Scientist: A phenylalanine on a strand of our target, the Gluconobacter organic solvent tolerance-like N-terminal domain-containing protein, meets two helices of a 93-residue minibinder.

The target is: MTFRKALLSLALFTTLLAQTACSGDVVLEKRLTPADTLRETTNRTVVPGTFVMTVKSVNVFNKMVFLNSEDTYLDRANVAVQITSAVAYNADIRFGGDFRKMVLNRKILVIGSAMKVGADLQQGIVVNNKDDYRTYIFVSRASNIFLR

The starting binder is: SEEFEKKVEKVIKKLLKEHKRIAKKKGITEERDLKQLLLNLVIKEMNKLAEDSDDDDKSEESEEAQDVLDQVMEIVLSAMANDKNFKKLLKLV

This is the structural model for those sequences.
């Protein structure tokens, strides 16, 4: 790799880091319901924004926590906020309690990015059947979660 | 910190090398499919970290590794939202 390519890689990486900070500020003006999120993730591959929902169910899978907009994650209308166990732990601290119980049947606002994700997540394989996608909102920080 | 950012960059480059290998092997060329593949690789790393952790506690090393992957996910999702940035991201390796 040439010296110029190494410098361009660093500049691009620094730019991408700066964009993650800026995206947080900009996305506060786009407020998407679960229905909006389902529609927008059909039209765009990744939808950054501000999302609002009532959490109807919470499930844990492989140390990831899912806050669902429907009574079951299997509902075709479901949109799930996906967070890691680390983010959930930080949310416990931020909200002063058992975050997973506190959000149940509550309206939340989250800042993140929504995407349809193929059902075969464990093998890194692109799913050929487009009807087998689920819609997730990825939230990487507890500070991007607000109780309403 | 510069140390944290270097760890994030190292993980991103590792994932991009694997992404390039799989995309070539499977003949994946469509941008939506390339984005889905990269997201799946990030999720796979997060699941692998969760499986390697003991159930009973969080260490500082495990917590830092989770923070690194959370930042990687944020960068990847940000780049995926802009086609020019996504193409630039793939060229880091």
């Amino acid at each position: 790799m040439t010296f110029r390519k190494a410098l361009l890689s660093l500049a691009l990486f620094t730019t991408l880091l700066a964009q993650t900070a800026c995206s947080g500020d900009v996305v506060l003006e786009k407020r998407l319901t679960p229905a909006d999120t389902l529609r927008e993730t059909t039209n765009r591959t990744v939808v950054p924004g501000t999302f609002v929902m009532t959490v109807k169910s919470v499930n844990v899978f492989n140390k990831m926590v899912f806050l669902n907009s429907e009574d079951t994650y299997l509902d075709r209308a479901n949109v799930a906020v996906q967070i890691t166990s680390a983010v959930a732990y930080n949310a416990d601290i931020r909200f002063g309690g058992d975050f997973r119980k506190m959000v149940l049947n509550r309206k939340i606002l989250v800042i993140g990015s929504a995407m349809k994700v193929g059902a075969d997540l464990q093998q890194g394989i692109v799913v050929n059947n487009k009807d087998d996608y689920r819609t997730y909102i990825f939230v990487s920080r507890a500070s991007n979660i607000f109780l309403r | 910190s510069e140390e944290f950012e270097k760890k994030v960059e190292k993980v991103i480059k590792k994932l991009l090398k694997e992404h390039k290998r799989i995309a070539k092997k499977k003949g994946i060329t469509e941008e939506r499919d390339l984005k889905q593949l990269l997201l799946n690789l990030v999720i796979k790393e997060m699941n692998k970290l969760a499986e390697d952790s003991d159930d009973d506690d969080k260490s500082e090393e495990s917590e830092e590794a989770q923070d690194v992957l959370d930042q990687v996910m944020e960068i990847v999702l940000s780049a995926m939202a802009n086609d020019k940035n996504f193409k630039k991201l793939l060229k880091l390796v």

Colleague: That is target F138. All structures and binding effects here are computed predictions, not measurements. Each binder mutant is compared with the template, the best design so far.

Scientist: Suppose we change K to H at position 35 and K to D at 58. An upgrade?

Colleague: More of a wash, as predicted. In helix 2, binder H35 hydrogen-bonds to target T45, where lysine packs. Loop position 58 loses only a glancing contact with target Y89.

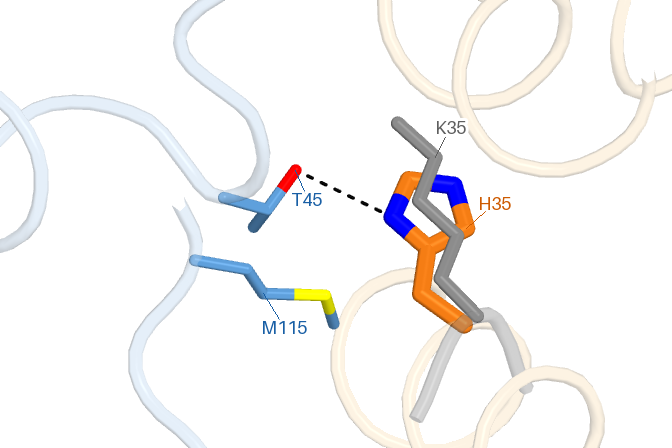
K to H at position 35 appears near target T45 and M115, with the old side chain gray, the new orange and target residues blue. Here and below, any dashes link polar atoms that lie close in one sampled model; the text goes by what most predictions agree on, which may be fewer bonds.

Scientist: How do Q to L at position 36, D to G at 70 and A to V at 81 affect complex formation?

Colleague: It is predicted to change little. Binder L36 adds target M115 to its V117 contact, position 70 stays marginal, and valine keeps alanine's packing against target V46 and P48.

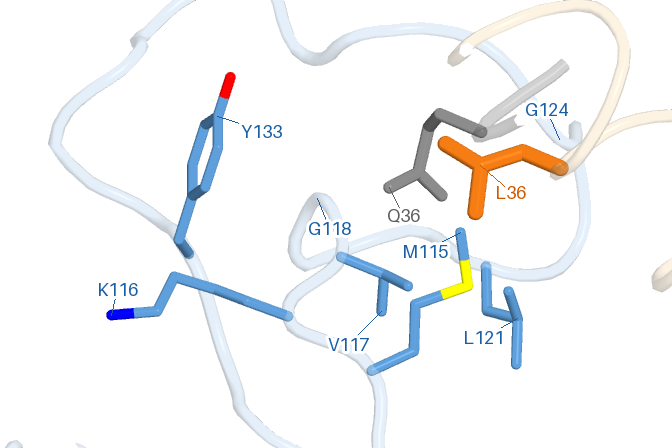
Q to L at position 36, near target M115 and V117.

Scientist: Weaker or stronger with E to D at position 5 and S to N at 53?

Colleague: Neither, in the prediction. These positions release target L17 and K63 respectively, but the binder shifts and its E9 forms a salt bridge with target R4, perhaps compensating.

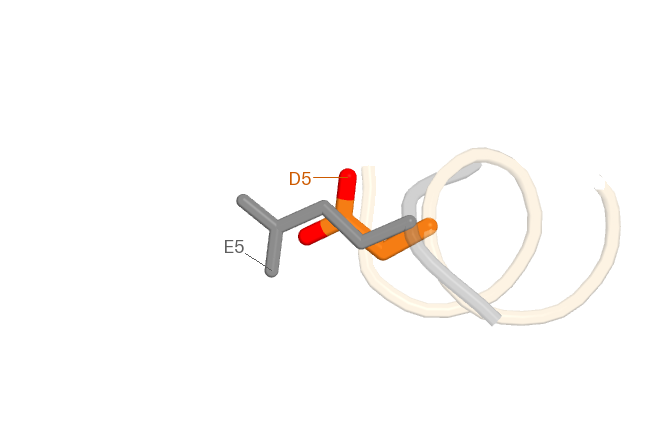
E to D at position 5, with the old binder overlaid on the new pose.

Scientist: Any benefit from R to K at position 32 and Q to E at 36?

Colleague: No predicted benefit or harm. Position 32 leaves the like charge of target K130 for T45, while position 36 loosens its packing against target V117.

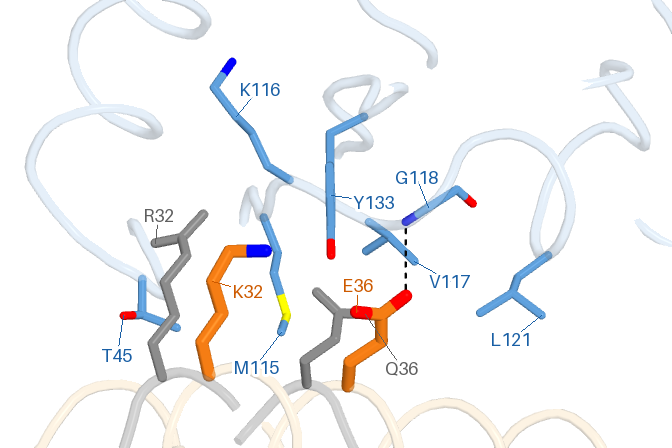
R to K at position 32 and Q to E at 36, near target T45 and V117.

Scientist: Does E to D at position 51 weaken binding?

Colleague: No, predicted binding looks unaffected. A brush with target N62 gives way to a salt bridge with K63, which may barely repay the cost of shedding water.

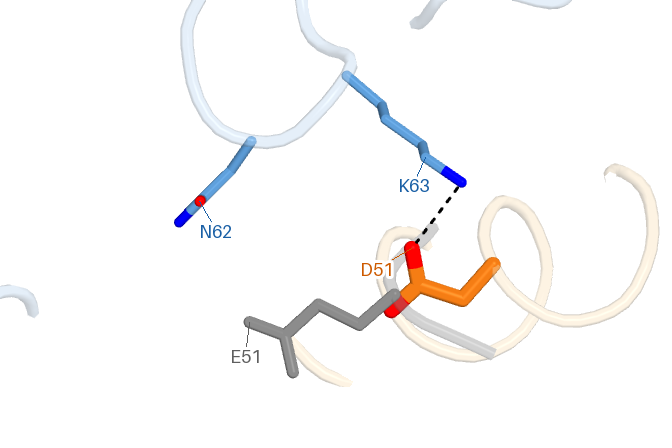
E to D at position 51, near target N62 and K63.

Scientist: Would R to L at position 32, E to W at 74 and S to L at 78 be an upgrade?

Colleague: No, a predicted downgrade, with no reliable placement of the binder. Tryptophan cannot reproduce binder E74's salt bridge to target R141, a possible cause, though the other mutations may contribute.

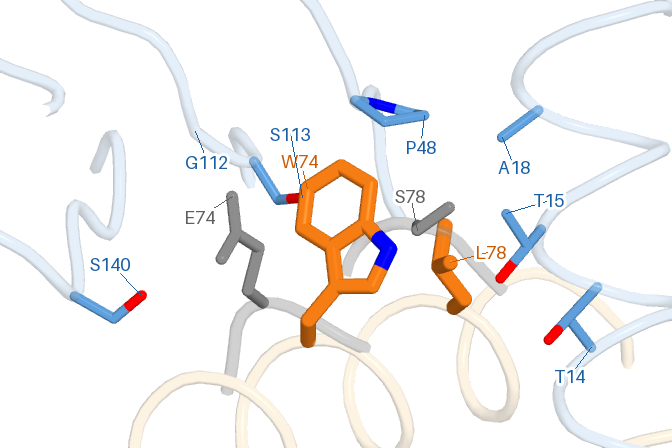
E to W at position 74 and S to L at 78, near target T14 and S140.

Scientist: What does L to E at position 77 do to complex formation?

Colleague: It is predicted to be disfavoured, and the pose becomes uncertain. Binder L77, in helix 3, rests against target S113 and F138, where burying a charge is probably costly.

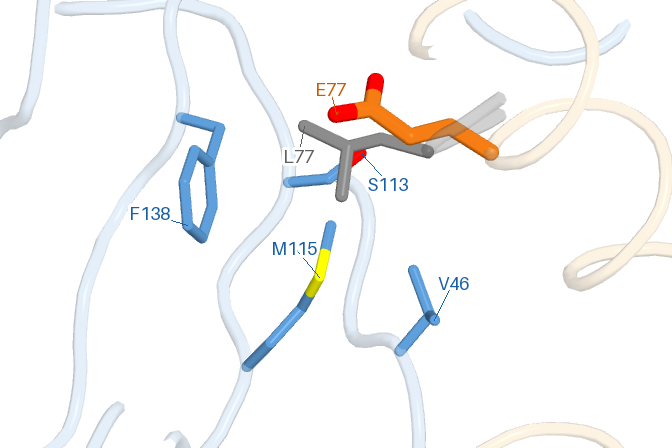
L to E at position 77, near target S113 and F138.

Scientist: Weaker or stronger with L to A at position 37, K to L at 58 and M to R at 80?

Colleague: Far weaker, as modelled, with no dependable pose. Binder L37 normally touches target G124, and binder M80 covers target V46 and M115. Arginine may suit that greasy patch poorly, but its effect isn't isolated.

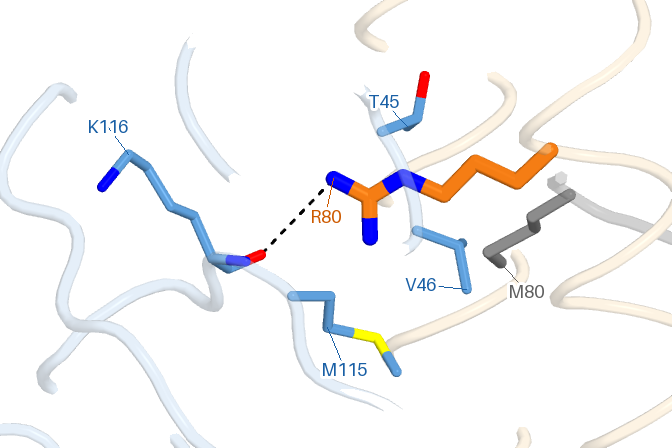
M to R at position 80, near target V46 and M115.

Scientist: Any benefit from A to Y at position 79?

Colleague: Yes, a large predicted benefit, and this mutant replaces the start as template. Alanine makes no lasting contact, whereas tyrosine reaches L10 on a target helix. The pose shifts, bringing binder E9 and K13 against target F3. The ring probably buries hydrophobic surface that alanine cannot reach.

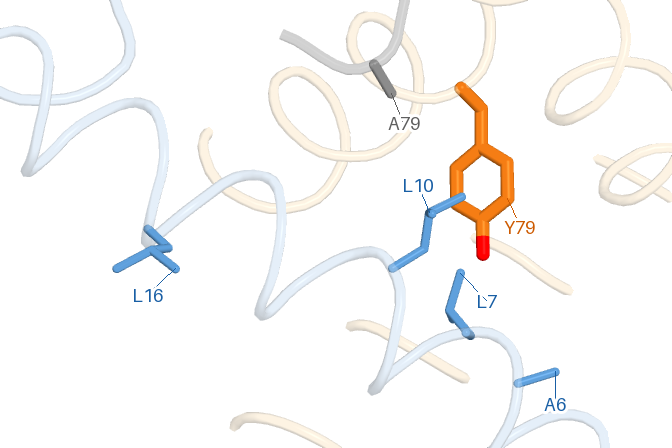
A to Y at position 79, near target L7 and L10.

Scientist: Do K to W at position 13, M to I at 46 and N to L at 47 weaken binding?

Colleague: Yes, they are predicted to. The pose shifts, though positions 13 and 46 keep target F3 and M64. Leucine forfeits binder N47's hydrogen bonds to target N62 and the L121 backbone, plausibly part of the cost.

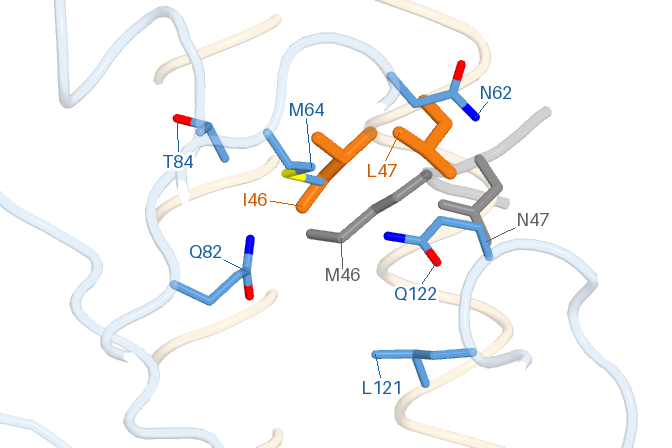
M to I at position 46 and N to L at 47, near target N62 and M64.

Scientist: Suppose we change L to V at position 77. An upgrade?

Colleague: No, a large predicted downgrade. Valine keeps target V46 and S113 but loses M115 and F138. Taken with the glutamate mutant, this suggests the position needs both reach and hydrophobicity.

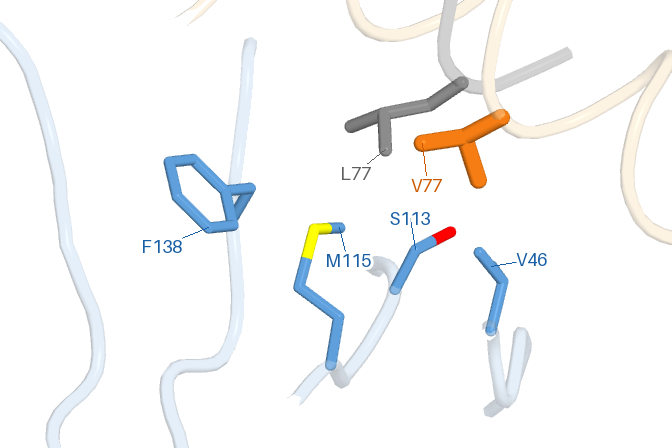
L to V at position 77, near target V46, M115 and F138.

Scientist: Predict complex formation with E to L at position 63, Q to E at 71 and Y to A at 79.

Colleague: It is expected to be strongly disfavoured. Binder L63 gains target Y89, and binder E71 pairs with target R141, but position 79 loses target L10 and the pose shifts. Given tyrosine's earlier effect alone, its removal probably dominates.

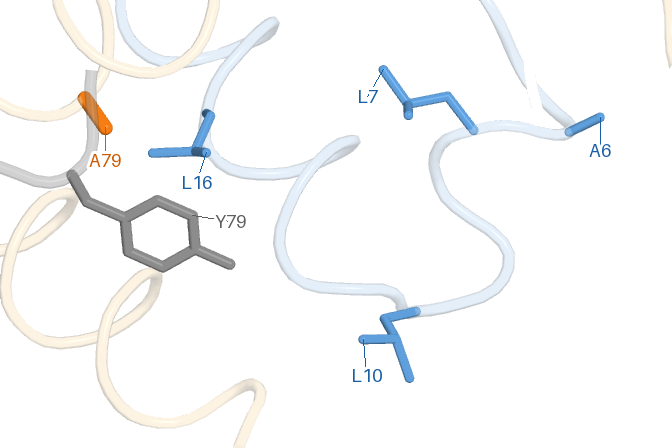
Y to A at position 79, near target L7 and L10.

Scientist: Weaker or stronger with K to S at position 6 and Q to M at 66?

Colleague: Stronger, by prediction, and both join the template. Position 6 only grazes target R4 either way. Position 66 trades packing and a backbone hydrogen bond at target A86 for packing against M64 and T84. Flexible, nonpolar methionine may fit better there, although neither mutation is isolated.

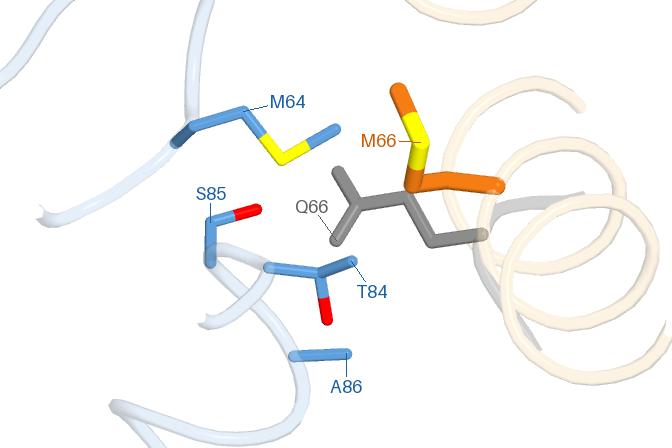
Q to M at position 66, near target M64, T84 and A86.

Scientist: Any benefit from L to V at position 16, Q to Y at 36 and L to A at 39?

Colleague: None predicted, and no harm. Position 16 loses target F3, tyrosine swaps target K116 and Y133 for T45 and M115, and position 39 still touches target M115. Gains and losses may cancel.

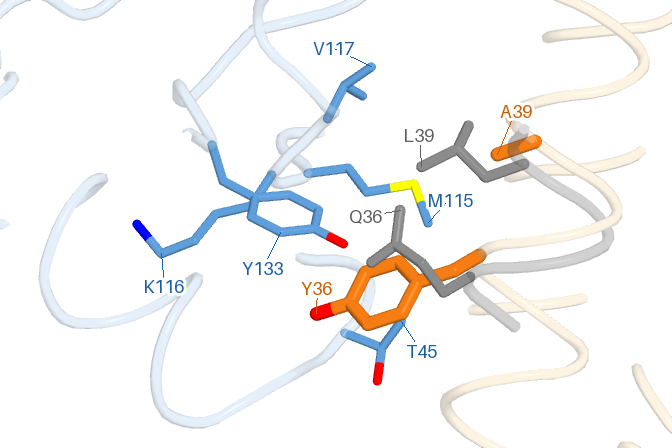
Q to Y at position 36 and L to A at 39, near target T45 and M115.

Scientist: Do M to Q at position 46, D to L at 54 and E to L at 63 weaken binding?

Colleague: No, they strengthen predicted binding, and all enter the template. Binder Q46 keeps target M64, loses F138 and hydrogen-bonds to Q82. Position 54 goes from skimming target K63 to bonding it through the binder backbone. Position 63, previously free, packs against target A86 and Y89. Any of these could contribute.

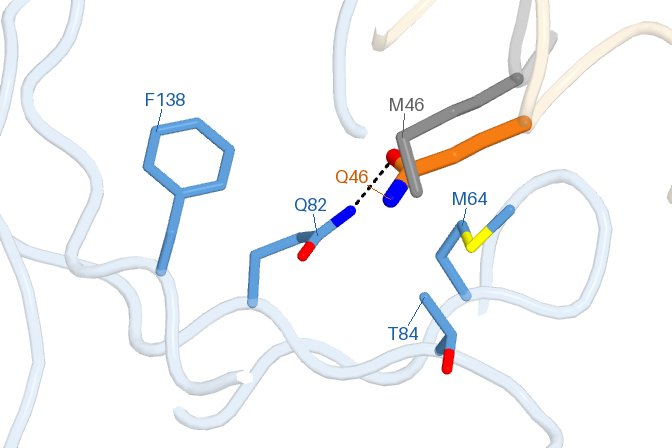
M to Q at position 46, near target M64 and Q82.

Scientist: Would K to M at position 13, S to L at 53 and L to K at 63 be an upgrade?

Colleague: No, a steep predicted downgrade. Position 13 loses target F3 and position 63 loses target A86. New hydrogen bonds, from binder K63 to target N90 and from binder L53's backbone to target K63, apparently cannot replace that packing.

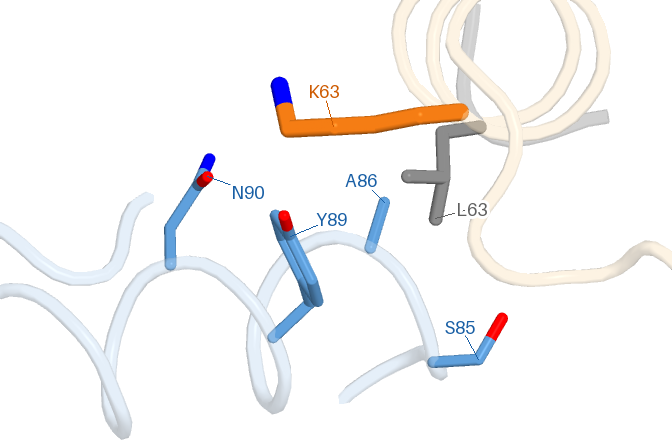
L to K at position 63, near target A86, Y89 and N90.

Scientist: How does complex formation respond to E to N at position 2 and K to Q at 35?

Colleague: It is predicted to stay about level. Position 2 loses a faint contact with target R4. Glutamine keeps the packing on target T45 and adds a hydrogen bond, which, like histidine's earlier, seems to bring little.

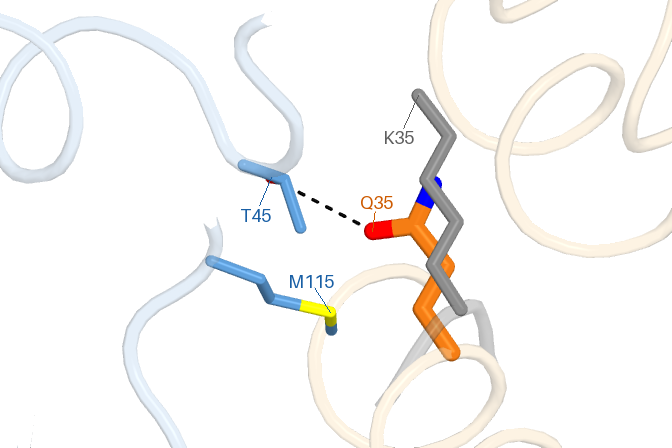
K to Q at position 35, near target T45 and M115.

Scientist: Weaker or stronger with K to F at position 13 and Y to F at 79?

Colleague: Neither, as computed, so the template stands. Position 13 loses target F3. Binder F79 still meets target A11, but loses packing against L7 and L10 and tyrosine's hydrogen bonds to the L7 and A11 backbones. The contacts don't explain this tolerance, though the ring may matter more than its hydroxyl.

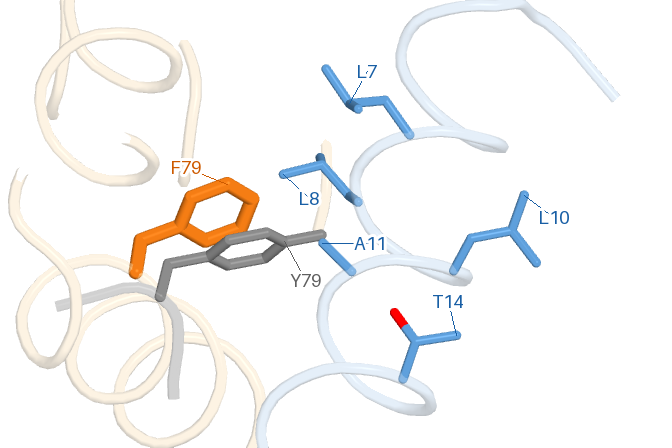
Y to F at position 79, near target L7, L10 and A11.

Scientist: Which design ranks best overall?

Colleague: The one carrying S6, Q46, L54, L63, M66 and Y79. It is predicted to bind far better than the start, with a confidently modelled interface.

Its sequence is: SEEFESKVEKVIKKLLKEHKRIAKKKGITEERDLKQLLLNLVIKEQNKLAEDSLDDDKSEESLEAMDVLDQVMEIVLSYMANDKNFKKLLKLV

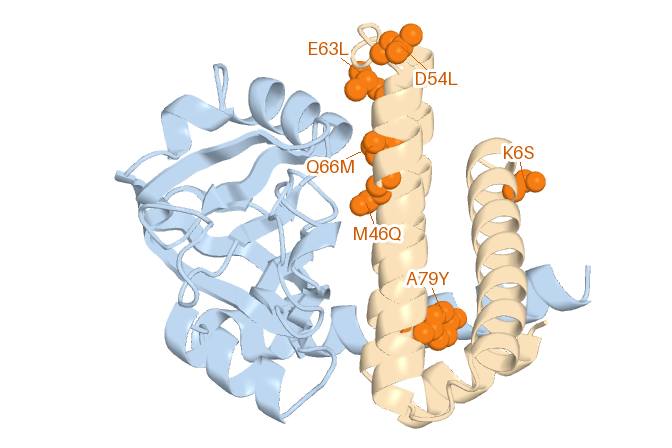
The final complex shows the target pale blue, the binder pale orange and mutated side chains as orange spheres.

Scientist: So what does this target want from a binder?

Colleague: The predictions most clearly favour leucine at binder position 77, reaching target F138, and an aromatic ring at 79, against the target helix bearing L7, L10 and A11. From grouped mutations, and so less certainly, they favour nonpolar side chains at 63 and 66, against target Y89, A86 and M64, and amides at 46 and 47, bonding target Q82 and N62. They argue against shortening or charging position 77 and shrinking 79, and tentatively against positive charge at 63 or 80 or losing the acid at 74. Extra polar contacts at 35 or 51 appear to add little.